# Ranking nanobody variants against ribosomal protein bS20

Our target was small ribosomal subunit protein bS20 from Nitrospirota.

Target sequence: MPVVHKSTIRRARQSVKRHDRNRATLGALKSLVKKVQAAVAEKKIEDATVSLRQATSALGKAVTKGVMKPNTASRRIARLTLHVNSLSASRS

Starting nanobody, numbered sequentially rather than by an antibody scheme: EVQLVESGGGLVQPGGSLTLSCAASGFISDIIMEAWYRQAPGKKRELVAGIINKDFPIYMDSVKGRFTISRDNAKNSVYLQMNSLRAEDTAVYYCATVWISTGNVHEVWGQGTLVTVSS

Backbone model:
């Protein structure tokens, strides 16, 4: 009869909890990114800047939790910033 | 108009340390990101470290544990403490700041400061 080590069971349970938190974190981020894109598409500058700040905070938190690499977060911030700046047609 | 001025670059031996400073002139309100980038000859500019929303530092894996980014709110300055420097850290280092003002997002870059790590 095989013997299951307690540390193996504890690690499996911790991995499931971490995976569930990671999925929720990425889902929340995806929703915030969509809000930025929707606000830009609707040309709602104030909503876009509020959503941008929320999305950048979520990207920072994702890096802290180990869900996202720092370079990925930086690139996404840059892309979101460019999207919001497209509403400033009079600025170069 | 906001300008960023880097300082603190120079020649240092492997294992040495440098502190880079980035001083902002002018008023900056809703900061989104303050960052240090670097570019070695013939290579793409890459993120080194950043502070998101003045609260959250991030680091590339290659510099974690060796570099520390910080800011001084009173001086409106950002610093990069670089320890245990290696030859591959040789590059021109740029600071950049992204902020929001009057519904627009702004981005400014410094002119760069050279860091050379050589025996």
């Amino acid at each position: 009869m095989p013997v299951v080590h307690k540390s193996t069971i504890r690690r499996a349970r911790q991995s499931v909890k971490r995976h569930d938190r990671n999925r929720a974190t990425l889902g929340a981020l995806k929703s915030l990114v969509k809000k930025v894109q929707a606000a830009v598409a609707e040309k709602k500058i104030e909503d876009a800047t509020v959503s941008l700040r929320q999305a950048t905070s979520a990207l920072g938190k994702a890096v802290t939790k180990g869900v996202m690499k720092p370079n990925t977060a930086s690139r996404r911030i840059a892309r979101l910033t460019l999207h919001v700046n497209s509403l400033s047609a009079s600025r170069s | 108009e906001v300008q960023l001025v880097e300082s603190g670059g120079g020649l240092v031996q492997p294992g040495g340390s440098l502190t880079l400073s980035c001083a902002a002139s002018g008023f900056i309100s809703d900061i989104i990101m303050e960052a240090w980038y670097r570019q070695a000859p013939g290579k793409k500019r890459e993120l080194v470290a950043g502070i998101i929303n003045k609260d959250f530092p991030i680091y590339m894996d290659s510099v974690k544990g060796r570099f520390t980014i910080s800011r001084d709110n009173a001086k409106n300055s950002v610093y990069l403490q670089m320890n245990s420097l290696r030859a591959e850290d040789t590059a021109v280092y740029y600071c950049a700041t992204v902020w929001i003002s009057t519904g627009n997002v702004h981005e400014v870059w410094g002119q760069g400061t050279l860091v050379t790590v050589s025996s």

Every structure and binding change I'll describe was predicted by a model, not measured.

## Step 1: M33F/I58T

The M33F/I58T variant showed poorer predicted binding than the start, our first reference. The binder's M33, in CDR1, had rested on target I77, and its I58, in CDR2, on target V63. The variant could not be placed reliably, and I couldn't separate the effects of enlarging one side chain and shrinking the other.

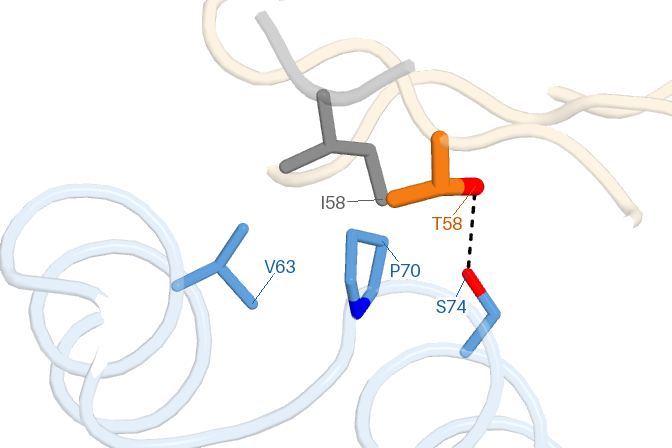
I58T near target V63, P70 and S74, with the old side chain gray, the new one orange and target residues blue. The close-ups each come from a single predicted structure, whose polar contacts are dashed; the text counts only contacts that most of the models share.

## Step 2: F56T

Judged against the reference, F56T made no real difference to predicted binding and was set aside. The CDR2 ring had lain against target G60, while threonine only grazed G60 and T64. Apparently the ring was dispensable.

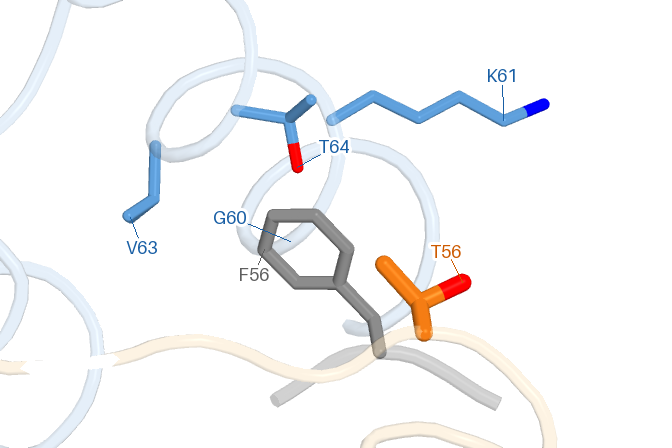
F56T beside target G60, K61, V63 and T64.

## Step 3: M33V/T102W

With M33V/T102W swapped in, the nanobody ended up a far weaker predicted binder. Its M33 had touched target I77, whereas T102, in CDR3, had no consistent partner. Lost reach or added bulk might have been responsible, but the variant's placement was too uncertain to tell.

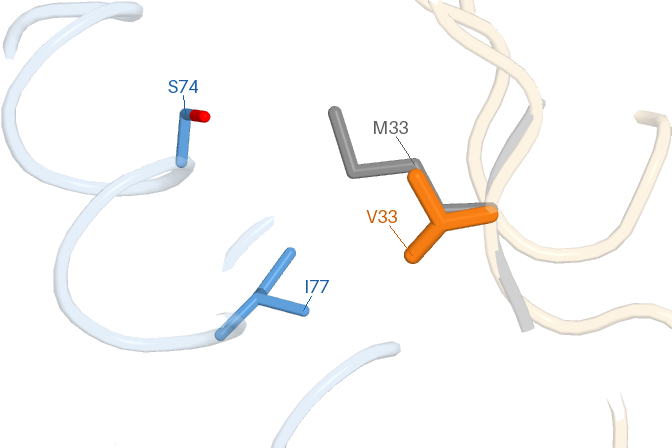
M33V overlaid on the reference pose, near target S74 and I77.

## Step 4: I100W

I counted I100W as a loss for predicted binding. This CDR3 isoleucine had leaned on target T49. Tryptophan was perhaps too large for that spot, though no dependable arrangement emerged to show it.

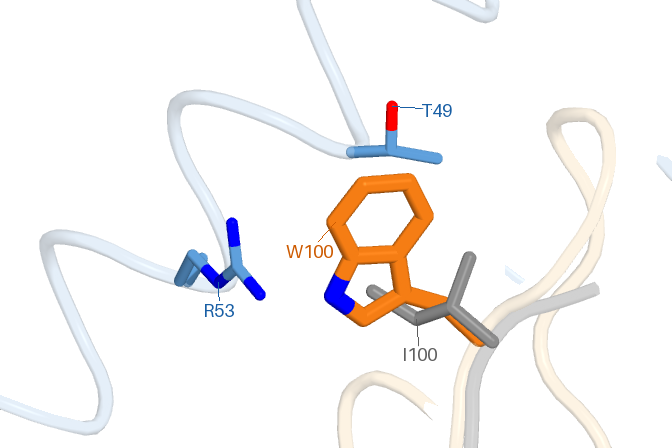
I100W beside target T49 and R53.

## Step 5: I52T

For the binder carrying I52T, modelled association was strongly disfavored relative to the reference. The CDR2 isoleucine had nestled against target T56 and I77. The new contacts were uncertain, but I inferred that small, polar threonine offered too little hydrophobic surface.

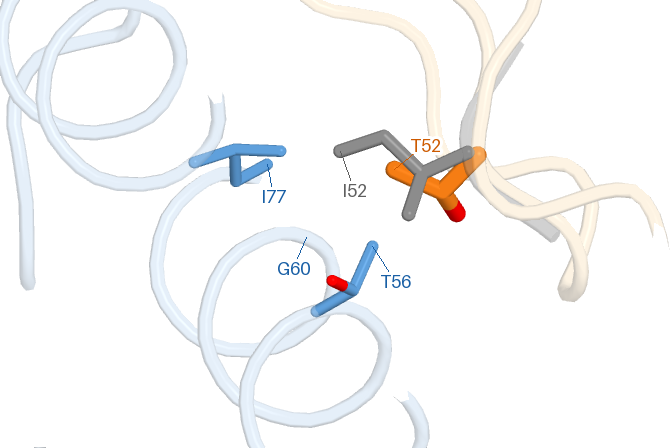
I52T with target T56, G60 and I77.

## Step 6: N104R

The verdict on N104R was an increase in predicted binding, and it became the reference. In CDR3, asparagine had hydrogen-bonded to target S88, and arginine lay against that residue instead. Its longer side chain may have covered the helix surface better.

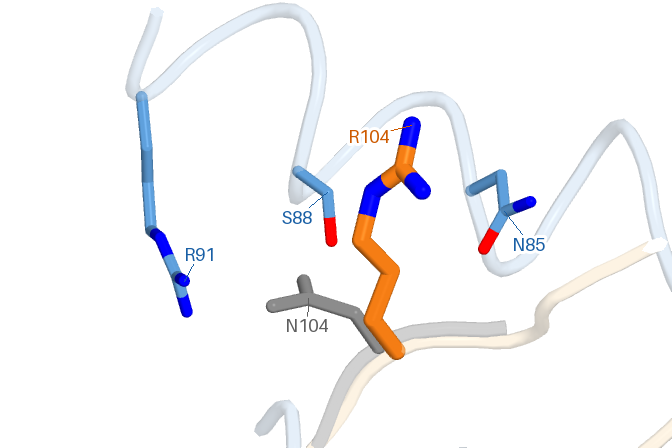
N104R near target N85, S88 and R91.

## Step 7: D30H/I58E

The D30H/I58E variant showed much poorer predicted binding. The binder's D30, in CDR1, had formed a salt bridge with target R53, while its I58 had met target V63 and P70. No trustworthy complex emerged. Removing the bridging charge could have hurt, as could putting a charge against a nonpolar patch.

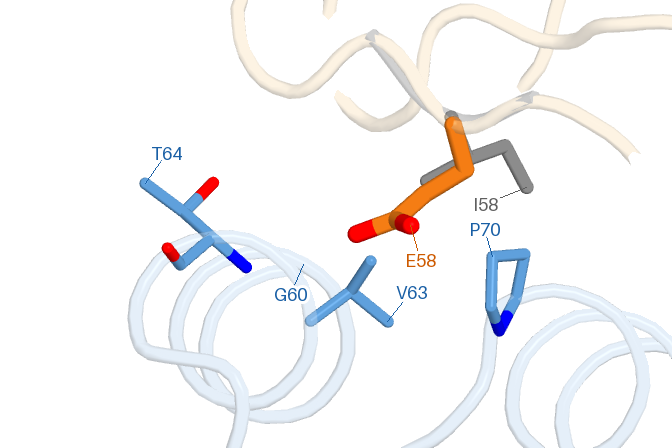
I58E overlaid on the reference pose, near target G60, V63, T64 and P70.

## Step 8: G103L/R104S

Against the reference, the CDR3 pair G103L/R104S diminished predicted binding. Where glycine had only skimmed the target, leucine pressed against I45 and E46 and made a backbone hydrogen bond to S88. Serine, however, scarcely reached target S88. Losing arginine's contact or glycine's flexibility may have outweighed the gains.

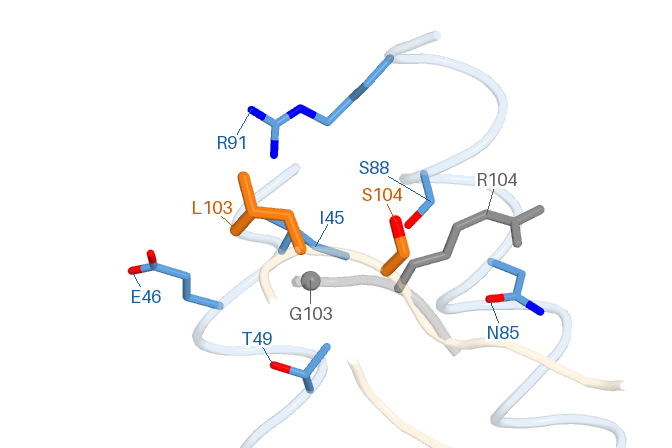
G103L/R104S with target I45, E46, T49, N85, S88 and R91.

## Step 9: I52T/I100E

Once I52T/I100E went in, predicted binding ended up far weaker. Binder I52 had contacted target T56, G60 and I77, and binder I100 had contacted target T49. Their polar replacements could not be located with confidence. Since I52T alone had already been very costly, this told us little about glutamate.

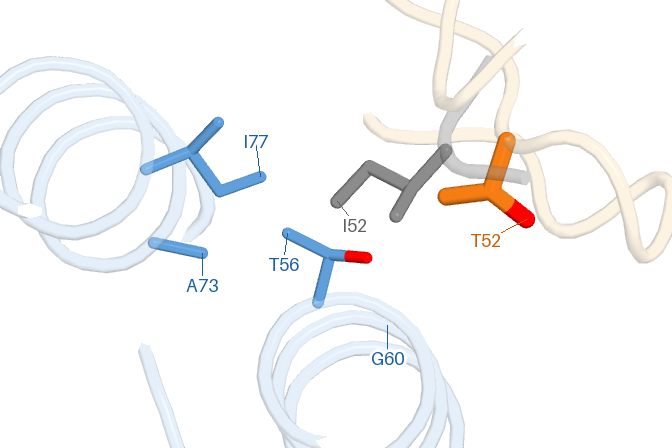
I52T overlaid on the reference pose, near target T56, G60, A73 and I77.

## Step 10: I32F/G103N

I called I32F/G103N a heavy loss for predicted binding. The binder's I32, in CDR1, had sat against target L52, and its G103 had lightly brushed the surface. Either larger residue might have crowded the interface, but the resulting geometry was unreliable.

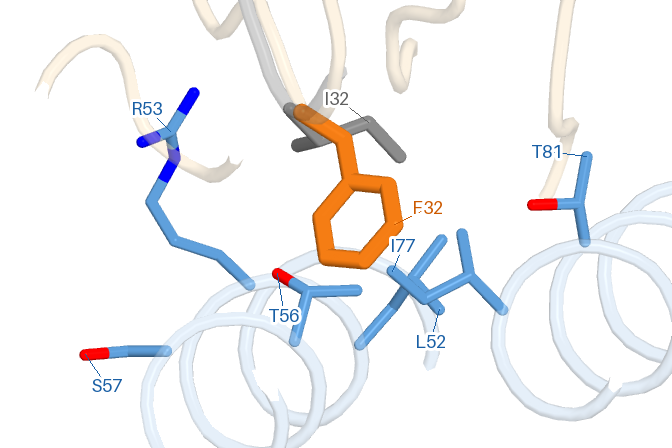
I32F overlaid on the reference pose, with target residues including L52, R53 and T56.

## Step 11: I58F

With I58F, computed association was disfavored relative to the reference. Isoleucine had touched target V63 and P70, and phenylalanine kept only P70. Farther away, binder V105 traded packing against target N85 for L52. A flat ring seemed to fit this patch less well than a branched chain.

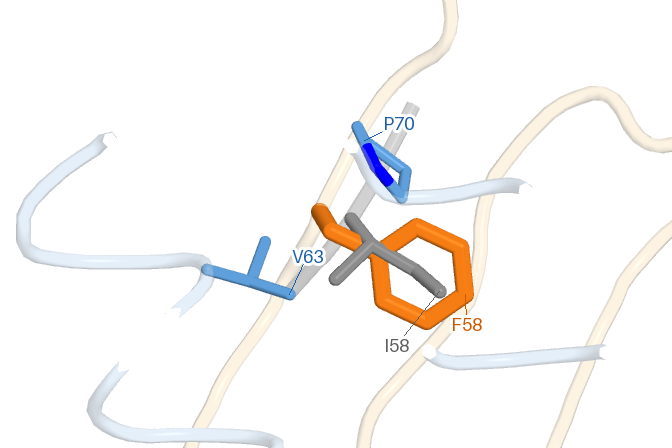
I58F beside target V63 and P70.

## Step 12: I32W

The I32W variant showed far poorer predicted binding. Isoleucine's contact with target L52 gave way to an uncertain placement. This time the edit stood alone, which strengthened my suspicion that binder position 32 lacked room for an aromatic ring.

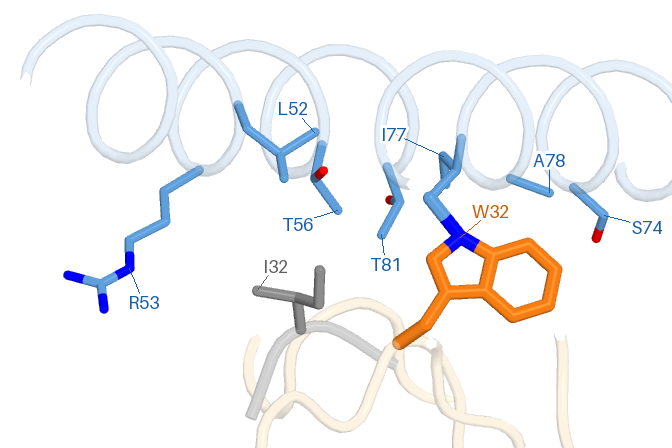
I32W among target residues including L52, T56, I77 and T81.

## Step 13: F56I

Compared with the reference, F56I improved predicted binding and was carried forward with N104R. Isoleucine met target G60 and K61 just as phenylalanine had, so those contacts didn't explain the gain. Elsewhere, hydrogen bonds appeared from the binder's L47 backbone to target N71 and from binder N53 to target R53, while some packing against target I77 and P70 disappeared. Perhaps the nanobody had settled differently.

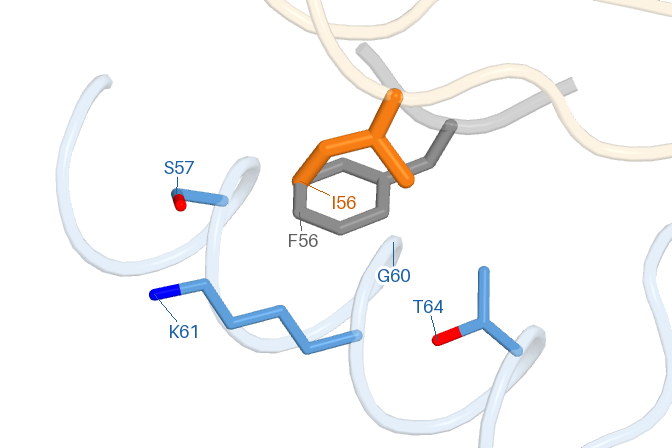
F56I near target S57, G60, K61 and T64.

## Step 14: I32L/V98L

Swapping in I32L/V98L gave a stronger predicted binder, which became the reference. Binder L32 kept isoleucine's contacts with target L52 and T56 and added R53. In CDR3, position 98 went from grazing target T81 to grazing I77. Binder I56 also gained target S57, while V105 lost some packing. The fit of L32 offered a plausible explanation, but neither edit was tested alone.

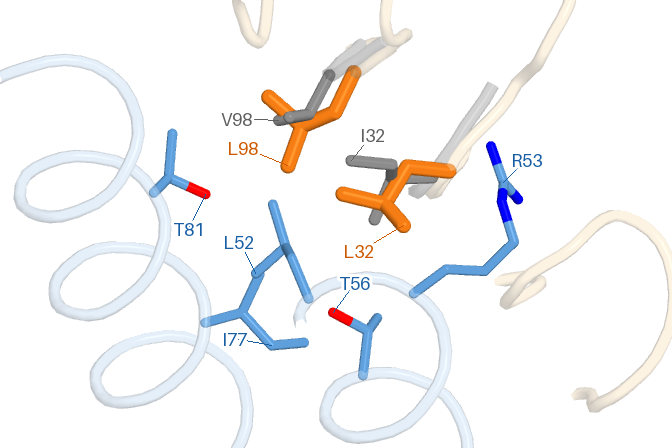
I32L/V98L with target L52, R53, T56, I77 and T81.

## Step 15: V105A

I rated V105A a major setback for predicted binding. This CDR3 valine had rested on target T81, its backbone hydrogen-bonded to N85. Alanine touched target T81 and V84 but lost that bond, and the one between binder framework Y37 and target S74 vanished too. Valine's branches may have held the wider interface in register.

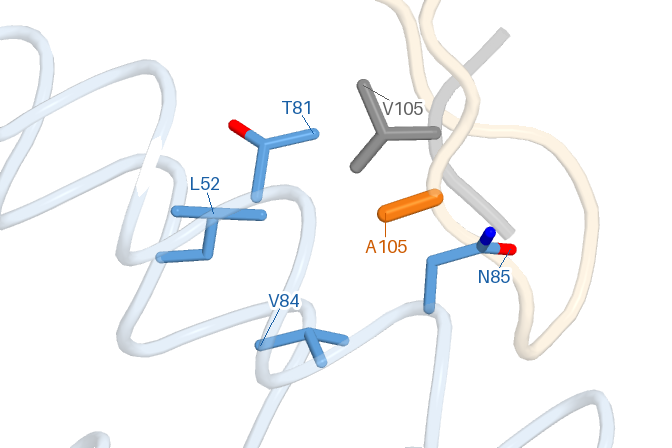
V105A beside target L52, T81, V84 and N85.

## Step 16: Y59I

For the binder carrying Y59I, predicted association was on par with the reference, which stayed. Either side chain at this CDR2 position only brushed target P70, suggesting a peripheral role. Binder M60 gained contact with target P70 and N71, while binder L47 lost its bond to N71.

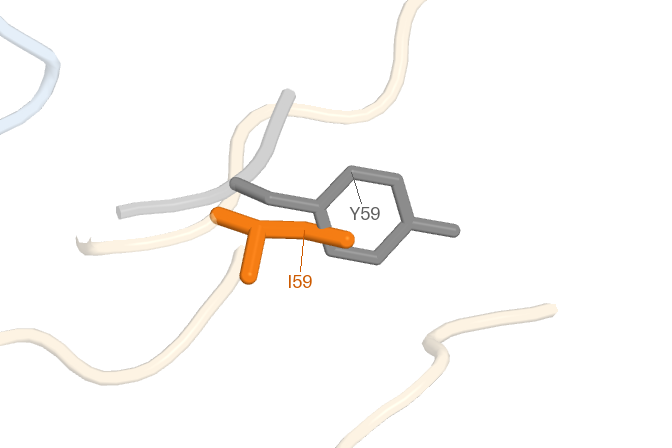
Y59I, with no target residue close enough to draw.

## Step 17: L32Q/R104I

The verdict on L32Q/R104I was a large decrease in predicted binding. Binder L32 had fitted against target L52, R53 and T56, and binder R104 against target N85 and S88. Burying a polar amide or losing arginine's reach could have been costly, but without a credible complex both remained guesses.

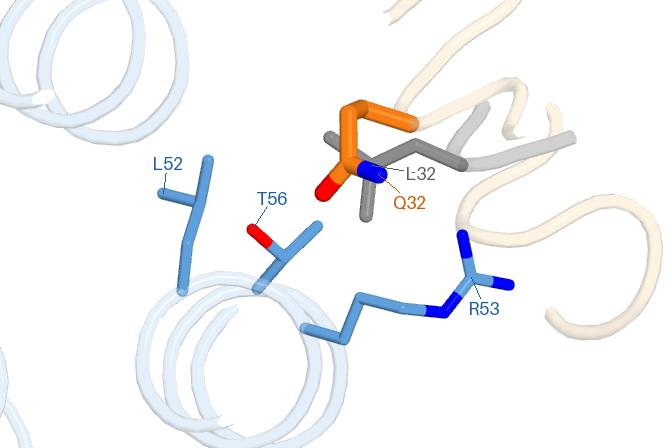
L32Q near target L52, R53 and T56.

## Step 18: D30N

The D30N variant showed essentially unchanged predicted binding and was not kept. Asparagine replaced the salt bridge to target R53 with a hydrogen bond, and the backbone bond survived. A neutral polar partner therefore seemed sufficient.

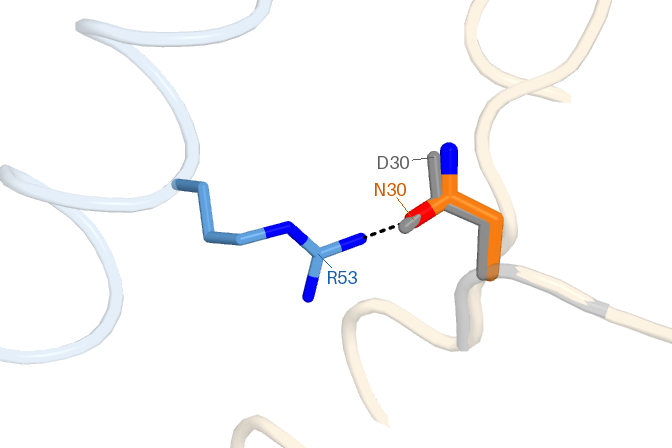
D30N beside target R53.

## What the predictions favored

The best design carried I32L/F56I/V98L/N104R and ranked far above the start in predicted binding, with a confidently modelled interface.

Final sequence: EVQLVESGGGLVQPGGSLTLSCAASGFISDILMEAWYRQAPGKKRELVAGIINKDIPIYMDSVKGRFTISRDNAKNSVYLQMNSLRAEDTAVYYCATLWISTGRVHEVWGQGTLVTVSS

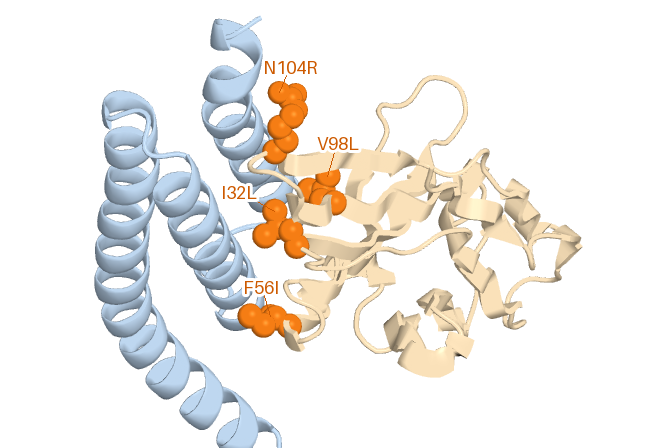
The final complex, target pale blue and binder pale orange, with side chains that differ from the start as orange spheres.

So what did this largely helical surface want? The predictions favored branched, nonpolar side chains on the binder: L32 against target L52, R53 and T56; I52 against target T56; I56 and I58 around target G60; I100 against target T49; and V105 against target T81.

Around those, they favored arginine at binder position 104, along target N85 and S88, and accepted either aspartate or asparagine at position 30, facing target R53. The framework also took part, with Y37 and L47 hydrogen-bonded to target S74 and N71, although neither was varied.

As for what to avoid, the predictions disfavored the aromatic replacements tried at binder positions 32, 58 and 100, and strongly disfavored threonine at 52 and alanine at 105. Polar replacements at 32, 58 and 100 also fared poorly, but only in paired edits, so that warning remained less certain.